# A nanobody against a DPANN plasmid stabilization protein

The target is a plasmid stabilization protein from the DPANN group.

Target sequence: MYNIHWEEKALHELEKLDSKVSSRIFKKVESLKEGLHLSDIKRLKNSDYFRLRVGDYRIIFSFEDNTITVWKVGHRNHIYDRI

Starting nanobody, numbered sequentially rather than by an antibody scheme: QVQLVETGGGLVQAGGSLRLSCAASGNISSIDNMGWFRQAPGKQRELVAAIYPGGFIGYADSVKGRFTISRDNTKGSVYLQMNSLKPEDTAVYYCAAVVYYSDDGPIMYWGRGTQVTVSS

The two are predicted to dock like this:
Amino acid sequence: MYNIHWEEKALHELEKLDSKVSSRIFKKVESLKEGLHLSDIKRLKNSDYFRLRVGDYRIIFSFEDNTITVWKVGHRNHIYDRI
Amino acid sequence: QVQLVETGGGLVQAGGSLRLSCAASGNISSIDNMGWFRQAPGKQRELVAAIYPGGFIGYADSVKGRFTISRDNTKGSVYLQMNSLKPEDTAVYYCAAVVYYSDDGPIMYWGRGTQVTVSS
Repeated sequence: MYNIHWEEKALHELEKLDSKVSSRIFKKVESLKEGLHLSDIKRLKNSDYFRLRVGDYRIIFSFEDNTITVWKVGHRNHIYDRI
Repeated sequence: QVQLVETGGGLVQAGGSLRLSCAASGNISSIDNMGWFRQAPGKQRELVAAIYPGGFIGYADSVKGRFTISRDNTKGSVYLQMNSLKPEDTAVYYCAAVVYYSDDGPIMYWGRGTQVTVSS
């Protein structure tokens, strides 16, 4: 239903991770097309960004015009430092 | 604390429509995401529709195009419009609300559910 666009930087961040972790993240991001991760999706305060939780990792995305754009992938300890 | 109460369930013939309502009370300003789950006899509870702040919405494939979730932020209410109902939609429908105390600590609040029965 929704289209998914990966920003180049986010894709690079994903590719740097261990292949098993990277694969789990990619699969869960693909399932954002359905939007059925109720407690794993949170809107970030004072922003139009959301985060998707995958274990210790967070994926920063936005939604507009039927398109989900993935902006960042990172560990929960660091992901919010540069938002 | 959040309390949720569902209404609008009942018996309907296949092809018919129902509108479920969920009224929230308590700390309703703390609610982030809301959704509708259903549980048929002998099956696991499944999320069928979710609504997030800012207009992001999700549906299960089995209900897409037939069900519409909506939300009244001023009342802390969420609704499920169910059209073109099928016998396989028969289930107890539960309203759920998510409150985040921290990035890692969501709490799910549940209503007691409302029965929807679709006869052929």

All structures and binding outcomes here are computed predictions, not laboratory measurements.

## The CDR loops and the target's arginines

The first candidate, G54→E in CDR2, is predicted to weaken binding. Glycine only grazes the target's R43, whereas glutamate lies against it and forms a salt bridge. The new carboxylate also sits near the target's D48, and repulsion there may outweigh the benefit of the bridge. The starting design remains the current lead.

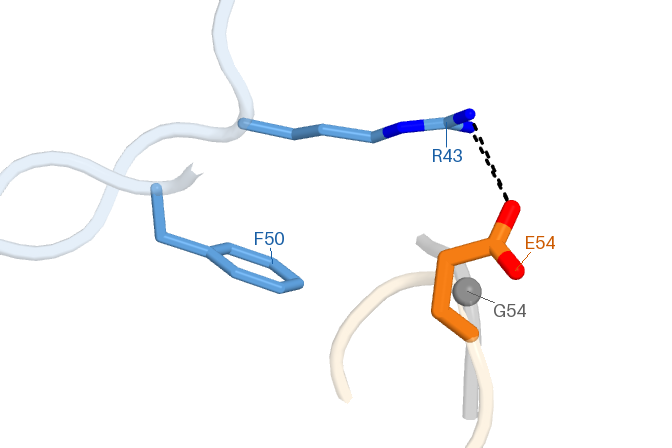
G54→E near target residues R43 and F50, with the old side chain in gray, the new one in orange and the target's residues in blue. In every panel, a dashed line is a polar contact in that particular model; a bond that most other predictions lack is treated as absent in the text.

Combining N33→F in CDR1 with Y59→R in CDR2 is predicted to impair binding severely. In the lead, N33 hydrogen-bonds to the target backbone at L38 and I41, and Y59 pairs backbone to backbone with the target's E34. The candidate cannot be placed reliably on the target. Phenylalanine cannot make asparagine's side-chain bonds, a plausible cause, but either substitution could be responsible.

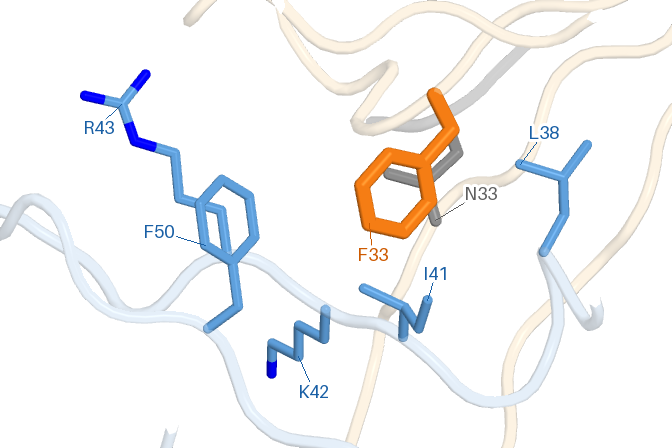
N33→F with the target's L38, I41, K42, R43 and F50.

D104→Q, in CDR3, comes out behind in the prediction. Aspartate forms salt bridges with the target's R58 and R76, while neutral glutamine finds no lasting partner. The neighbouring binder residue D103 also loses its backbone bond to the target's R51 and its contacts with Y80, suggesting that the charge anchors this stretch of the loop.

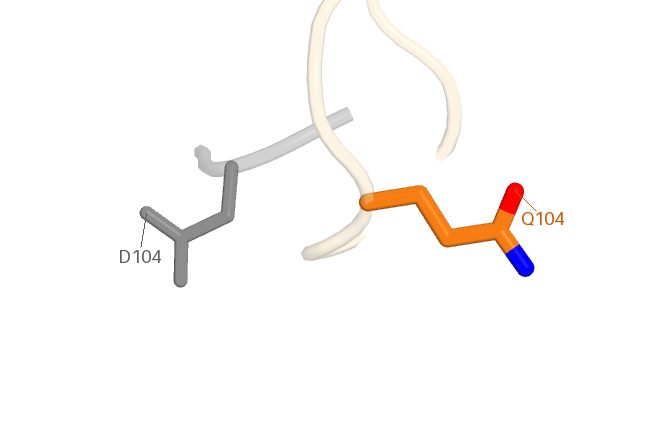
D104→Q, with the old binder overlaid on the new pose and no target residue near enough to draw.

With Y52→E in CDR2, predicted binding is greatly reduced. The tyrosine hydrogen-bonds to the target backbone at G35, H37 and L38, and rests against G35, L38 and I41. No trustworthy arrangement of the complex emerges with glutamate. A likely reason is that a short, charged side chain replaces the ring poorly among these nonpolar neighbours.

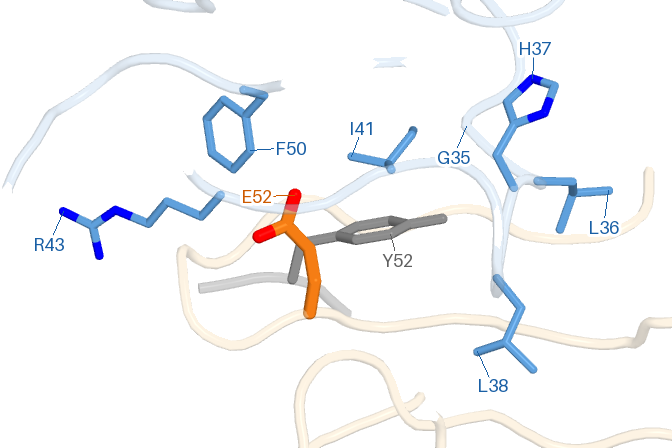
Y52→E beside the target's G35–L38 loop, I41, R43 and F50.

P106→Y, in CDR3, is predicted to strengthen binding. Proline simply touches the target's S39; tyrosine keeps that contact and adds a hydrogen bond. The backbone of binder S102 also gains a bond to the target's K42, although binder Y52 loses its bond to L38. Both the added polar contact and a loop freed from proline's constraint may help. This candidate becomes the current lead.

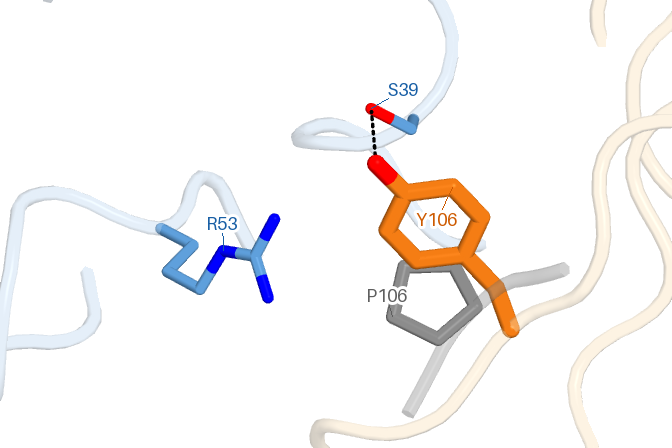
P106→Y with the target's S39 and R53.

## CDR2 and the target's hydrophobic surface

The CDR2 substitution I57→D is predicted to be damaging. Both residues bond to the target's Y2 through their backbone, and aspartate adds a further hydrogen bond to it. Elsewhere in the binder, Y52 regains its bond to target L38, while F56 loses touch with target G35. These contacts do not clearly explain the result, though the cost of stripping water from a carboxylate could contribute.

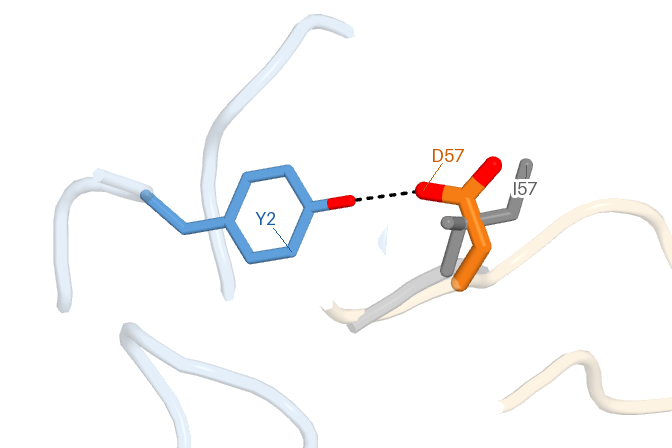
I57→D next to the target's Y2.

Next door, F56→H is predicted to weaken binding sharply. Phenylalanine nestles among the target's Y2, G35, F50, F61, F63 and I68, but histidine reaches only Y2 and F63. This largely aromatic, hydrophobic patch appears to be poorly served by a smaller, more polar ring.

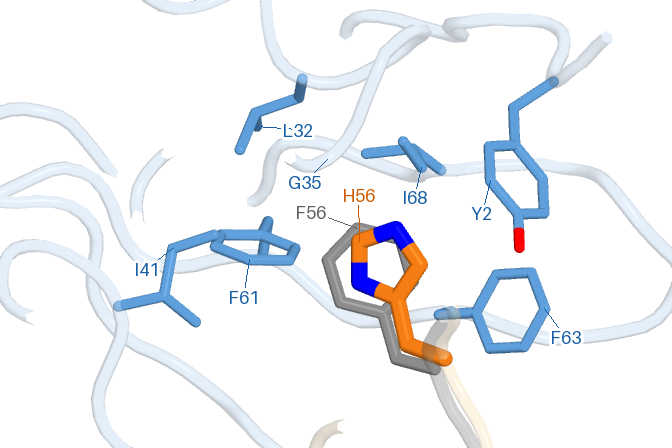
F56→H among target residues including Y2, F61, F63 and I68.

Predicted binding is reduced by Y52→I. Isoleucine touches the target's I41 and F50 but gives up tyrosine's hydrogen bonds to the backbone of G35 and H37. Other binder residues lose contacts too: N33 its packing against target L38, F56 its contact with F61, and Y59 its backbone bond to E34. Hydrophobicity alone seems insufficient at a position that may help seat the whole loop.

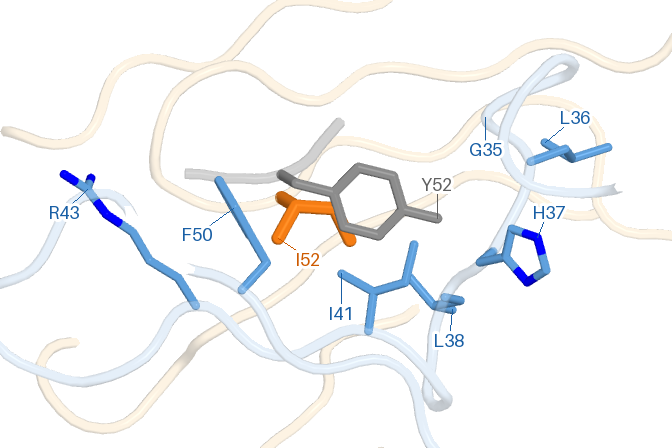
Y52→I with the target's G35–L38 loop, I41 and F50.

G54→L comes out ahead in the prediction. Where glycine scarcely reaches the target's R43, leucine lies across R43, D48 and F50. Binder Y52 recovers its bond to target L38, while N33 and F56 lose some packing. Leucine probably fills unused space without placing a charge between oppositely charged target residues, as glutamate does. The current lead now carries L54 and Y106.

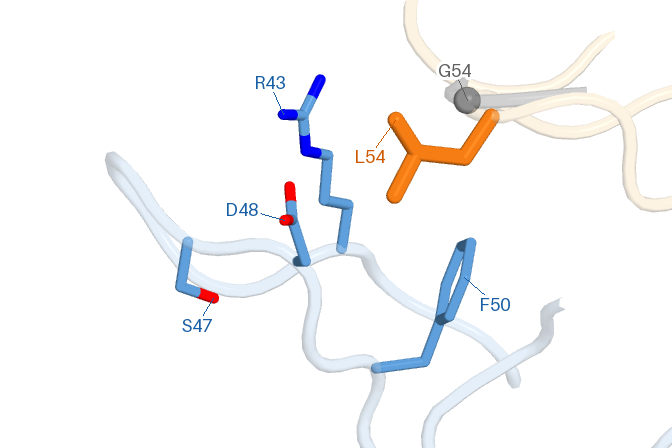
G54→L beside the target's R43, S47, D48 and F50.

## CDR3 and CDR2 along the target's strands and loops

Together, Y52→W in CDR2 and D103→F in CDR3 are predicted to be highly damaging. Tryptophan touches more of the target but trades tyrosine's bonds to the G35–L38 backbone for a bond to I41. Phenylalanine lies against the target's L44, R51, R58 and Y80, yet cannot keep aspartate's salt bridges to R51 and R58 or its hydrogen bond to Y80. Binder D104 also switches a salt bridge from target R76 to R51. Extra packing apparently fails to replace the polar network, though the blame cannot be divided between the substitutions.

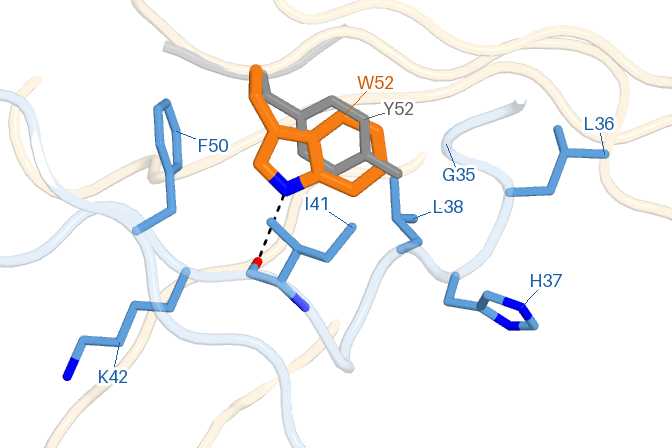
Y52→W with the target's G35–L38 loop, I41, K42 and F50.

M108→I, toward the end of CDR3, is predicted to be tolerated, with no real gain. Methionine touches the target's L38, whereas isoleucine makes no persistent contact, and the binder's framework residue L47 also parts from L38. These contacts seem dispensable. The current lead keeps M108.

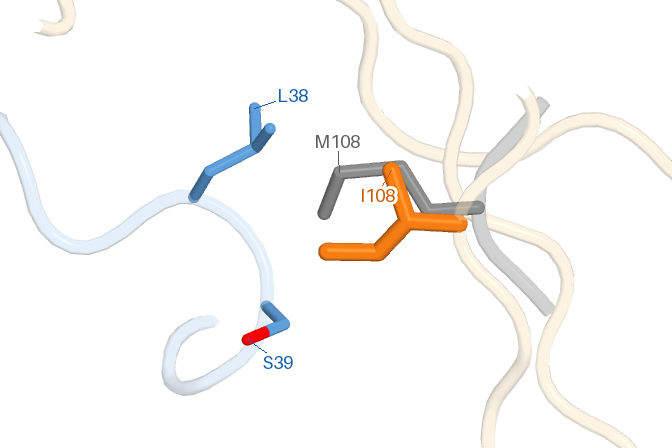
M108→I near the target's L38 and S39.

With D103→E, predicted binding is essentially unchanged. Glutamate preserves the backbone bond and salt bridge to the target's R51, along with the contacts to Y80, and drops only the bridge to R58. Either acid appears to suit this basic site, and D103 stays.

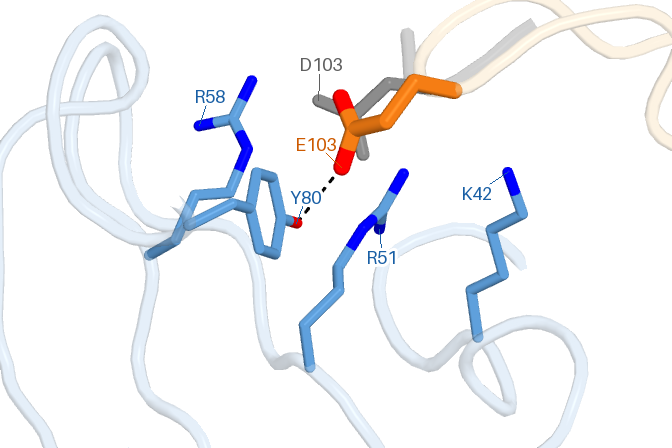
D103→E among the target's K42, R51, R58 and Y80.

Back in CDR2, L54→W comes out far behind in the prediction. Tryptophan keeps leucine's contacts with the target's R43 and F50 but exchanges D48 for I41. Binder P53 comes away from R43, and in CDR3, D103 trades its salt bridges with target R51 and R58 for one with K42. The bulky ring may shift the nanobody enough to disturb a different loop.

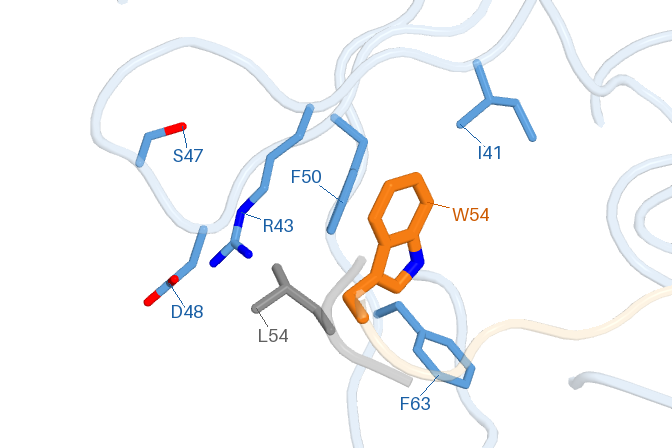
L54→W with target residues including I41, R43, D48 and F50.

D104→Y is predicted to impair binding. Tyrosine leans on the target's R76 and bonds through its backbone to R53, but the salt bridges to R58 and R76 disappear, as does the bond from binder S102 to target K42. Since glutamine also falls short here, negative charge is probably what matters.

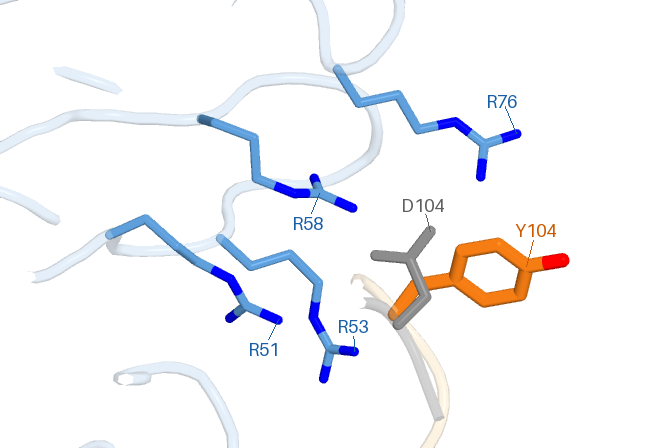
D104→Y with the target's R51, R53, R58 and R76.

The CDR3 pair Y100→Q and M108→R is predicted to improve binding. Glutamine keeps tyrosine's bond to the target's I41 backbone and its contact with K42, gives up S39, and adds a hydrogen bond to R51. Arginine replaces methionine's contact with target L38 by a hydrogen bond to S39.

Elsewhere, binder D32 gains a salt bridge with target K42, and N33 and Y52 add packing against L38 and H37, respectively. The binder's S102 and Y106 lose their hydrogen bonds. The benefit may come from this wider rearrangement, and neither substitution can be credited alone. Both enter the current lead.

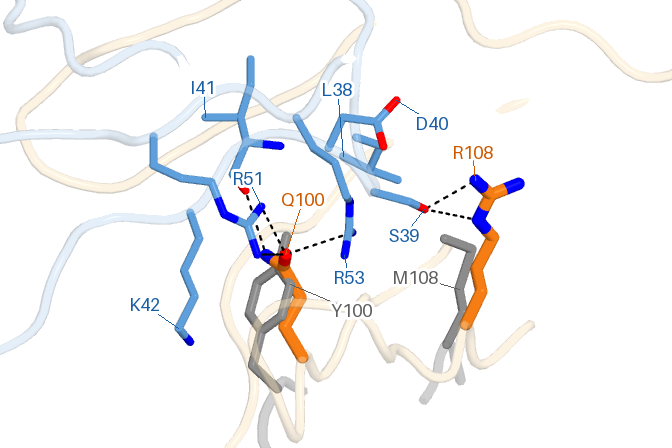
Y100→Q and M108→R along the target's L38–K42 stretch, with R51 and R53.

In CDR2, L54→K is predicted to weaken binding. Lysine still touches the target's R43 and F50 and forms a salt bridge with D48, but it brings a positive charge close to R43. Binder L47 also loses contact with target L38. This mirrors glutamate at the same position: either charge attracts one neighbour and presumably repels the other.

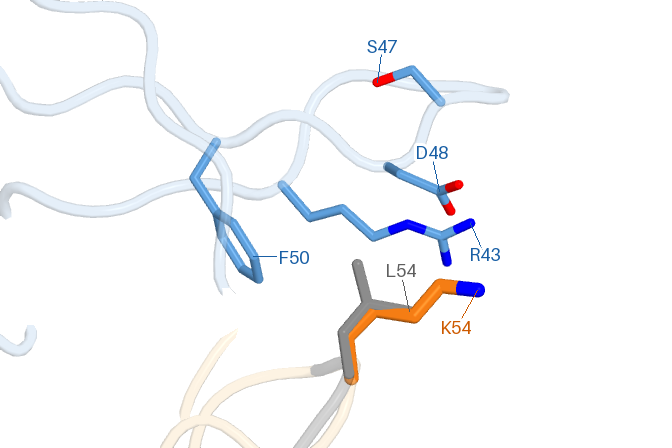
L54→K beside the target's R43, S47, D48 and F50.

Q100→F with R108→E leaves predicted binding about the same. Phenylalanine rests on the target's S39, I41 and K42 in place of glutamine's hydrogen bonds, and glutamate only brushes S39. Binder S102 regains its bond to target K42, while the losses include binder D32's salt bridge and D103's backbone bond to target R53. Packing may compensate for the missing polar contacts. The current lead retains Q100 and R108.

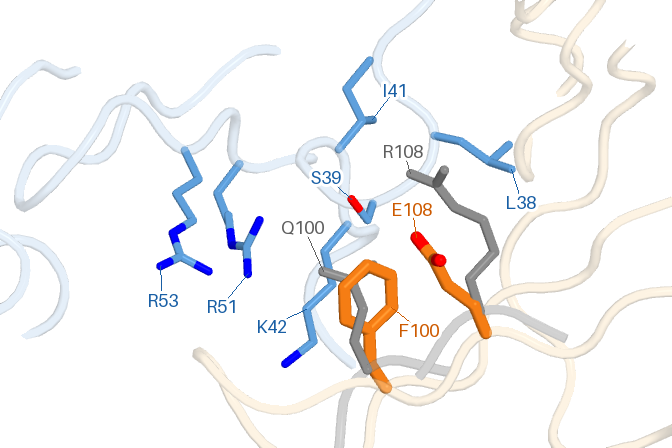
Q100→F and R108→E with target residues including S39, I41, K42 and R51.

## Around the target's L38 loop and N-terminus

Pairing the binder's G35→V in CDR1 with Y52→W is predicted to impair binding severely. In the lead, this glycine lies just within reach of the target's L38, while Y52 bonds to the target backbone at G35 and H37. The candidate has no dependable modelled pose, so its contacts cannot be read. Crowding near L38 is possible, as both residues grow, but neither substitution is tested alone.

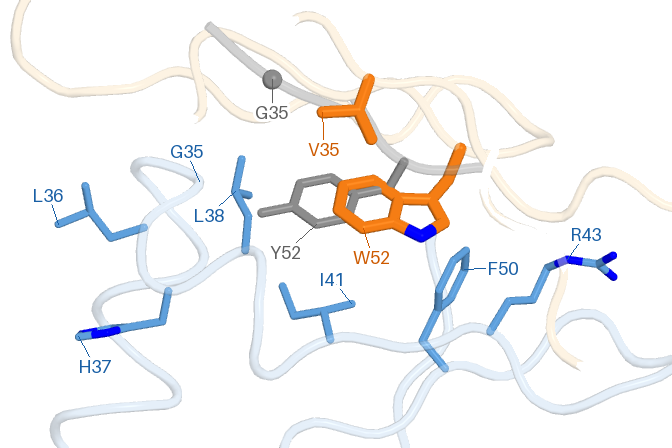
Binder substitutions Y52→W and G35→V beside the target's G35–L38 loop, I41, R43 and F50.

I57→M, in CDR2, is predicted to be neutral. Methionine makes the same backbone hydrogen bond to the target's Y2 as isoleucine. A backbone contact plausibly allows one hydrophobic side chain to replace another, although aspartate's result suggests that the choice is not entirely free. I57 is kept.

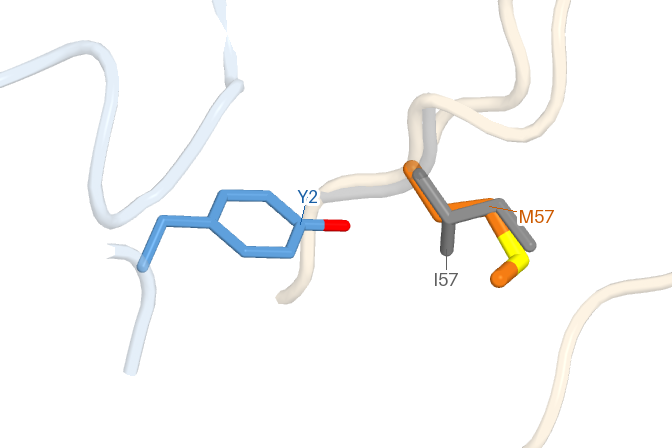
I57→M next to the target's Y2.

## The interface as a whole

The best design carries G54→L, Y100→Q, P106→Y and M108→R. It comes out far ahead of the starting nanobody in the prediction, and its interface is modelled with confidence.

Its sequence: QVQLVETGGGLVQAGGSLRLSCAASGNISSIDNMGWFRQAPGKQRELVAAIYPLGFIGYADSVKGRFTISRDNTKGSVYLQMNSLKPEDTAVYYCAAVVQYSDDGYIRYWGRGTQVTVSS

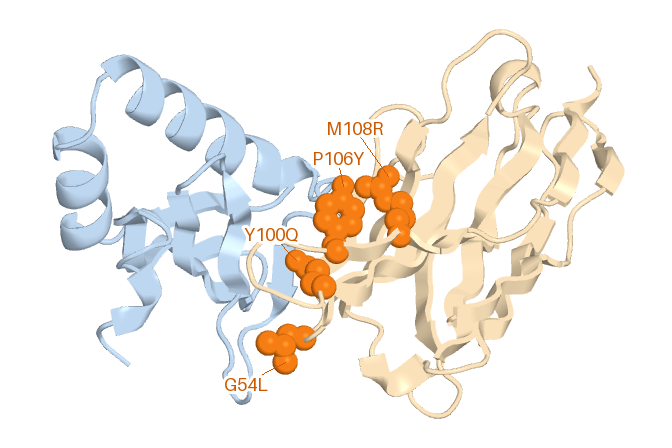
The whole final complex, with the target in pale blue, the binder in pale orange and the side chains that differ from the start as orange spheres.

In CDR2, the predictions favor tyrosine at 52, combining ring packing with hydrogen bonds to the target's G35–L38 loop, and phenylalanine at 56, against the target's Y2, F61, F63 and I68. Position 54 does best with leucine, an uncharged side chain of moderate size that spans the target's R43, D48 and F50. Binder positions 57 and 59 bond through their backbones, and 57 accepts isoleucine or methionine. N33 in CDR1 bonds to the target backbone and seems worth keeping, although it is never changed alone.

In CDR3, the predictions favor acids facing the target's R51, R58 and R76: aspartate or glutamate at 103, and aspartate at 104. Tyrosine is preferred to proline at 106, beside the target's S39. Binder positions 100 and 108 are more permissive, with glutamine and arginine faring about as well as phenylalanine and glutamate.

The changes to avoid, on these predictions, are a charge or a very bulky ring at 54, histidine at 56, aspartate at 57, and the loss of Y52 or of the charge at 104. A new salt bridge or hydrogen bond has to be weighed against the charges around it and the contacts it displaces.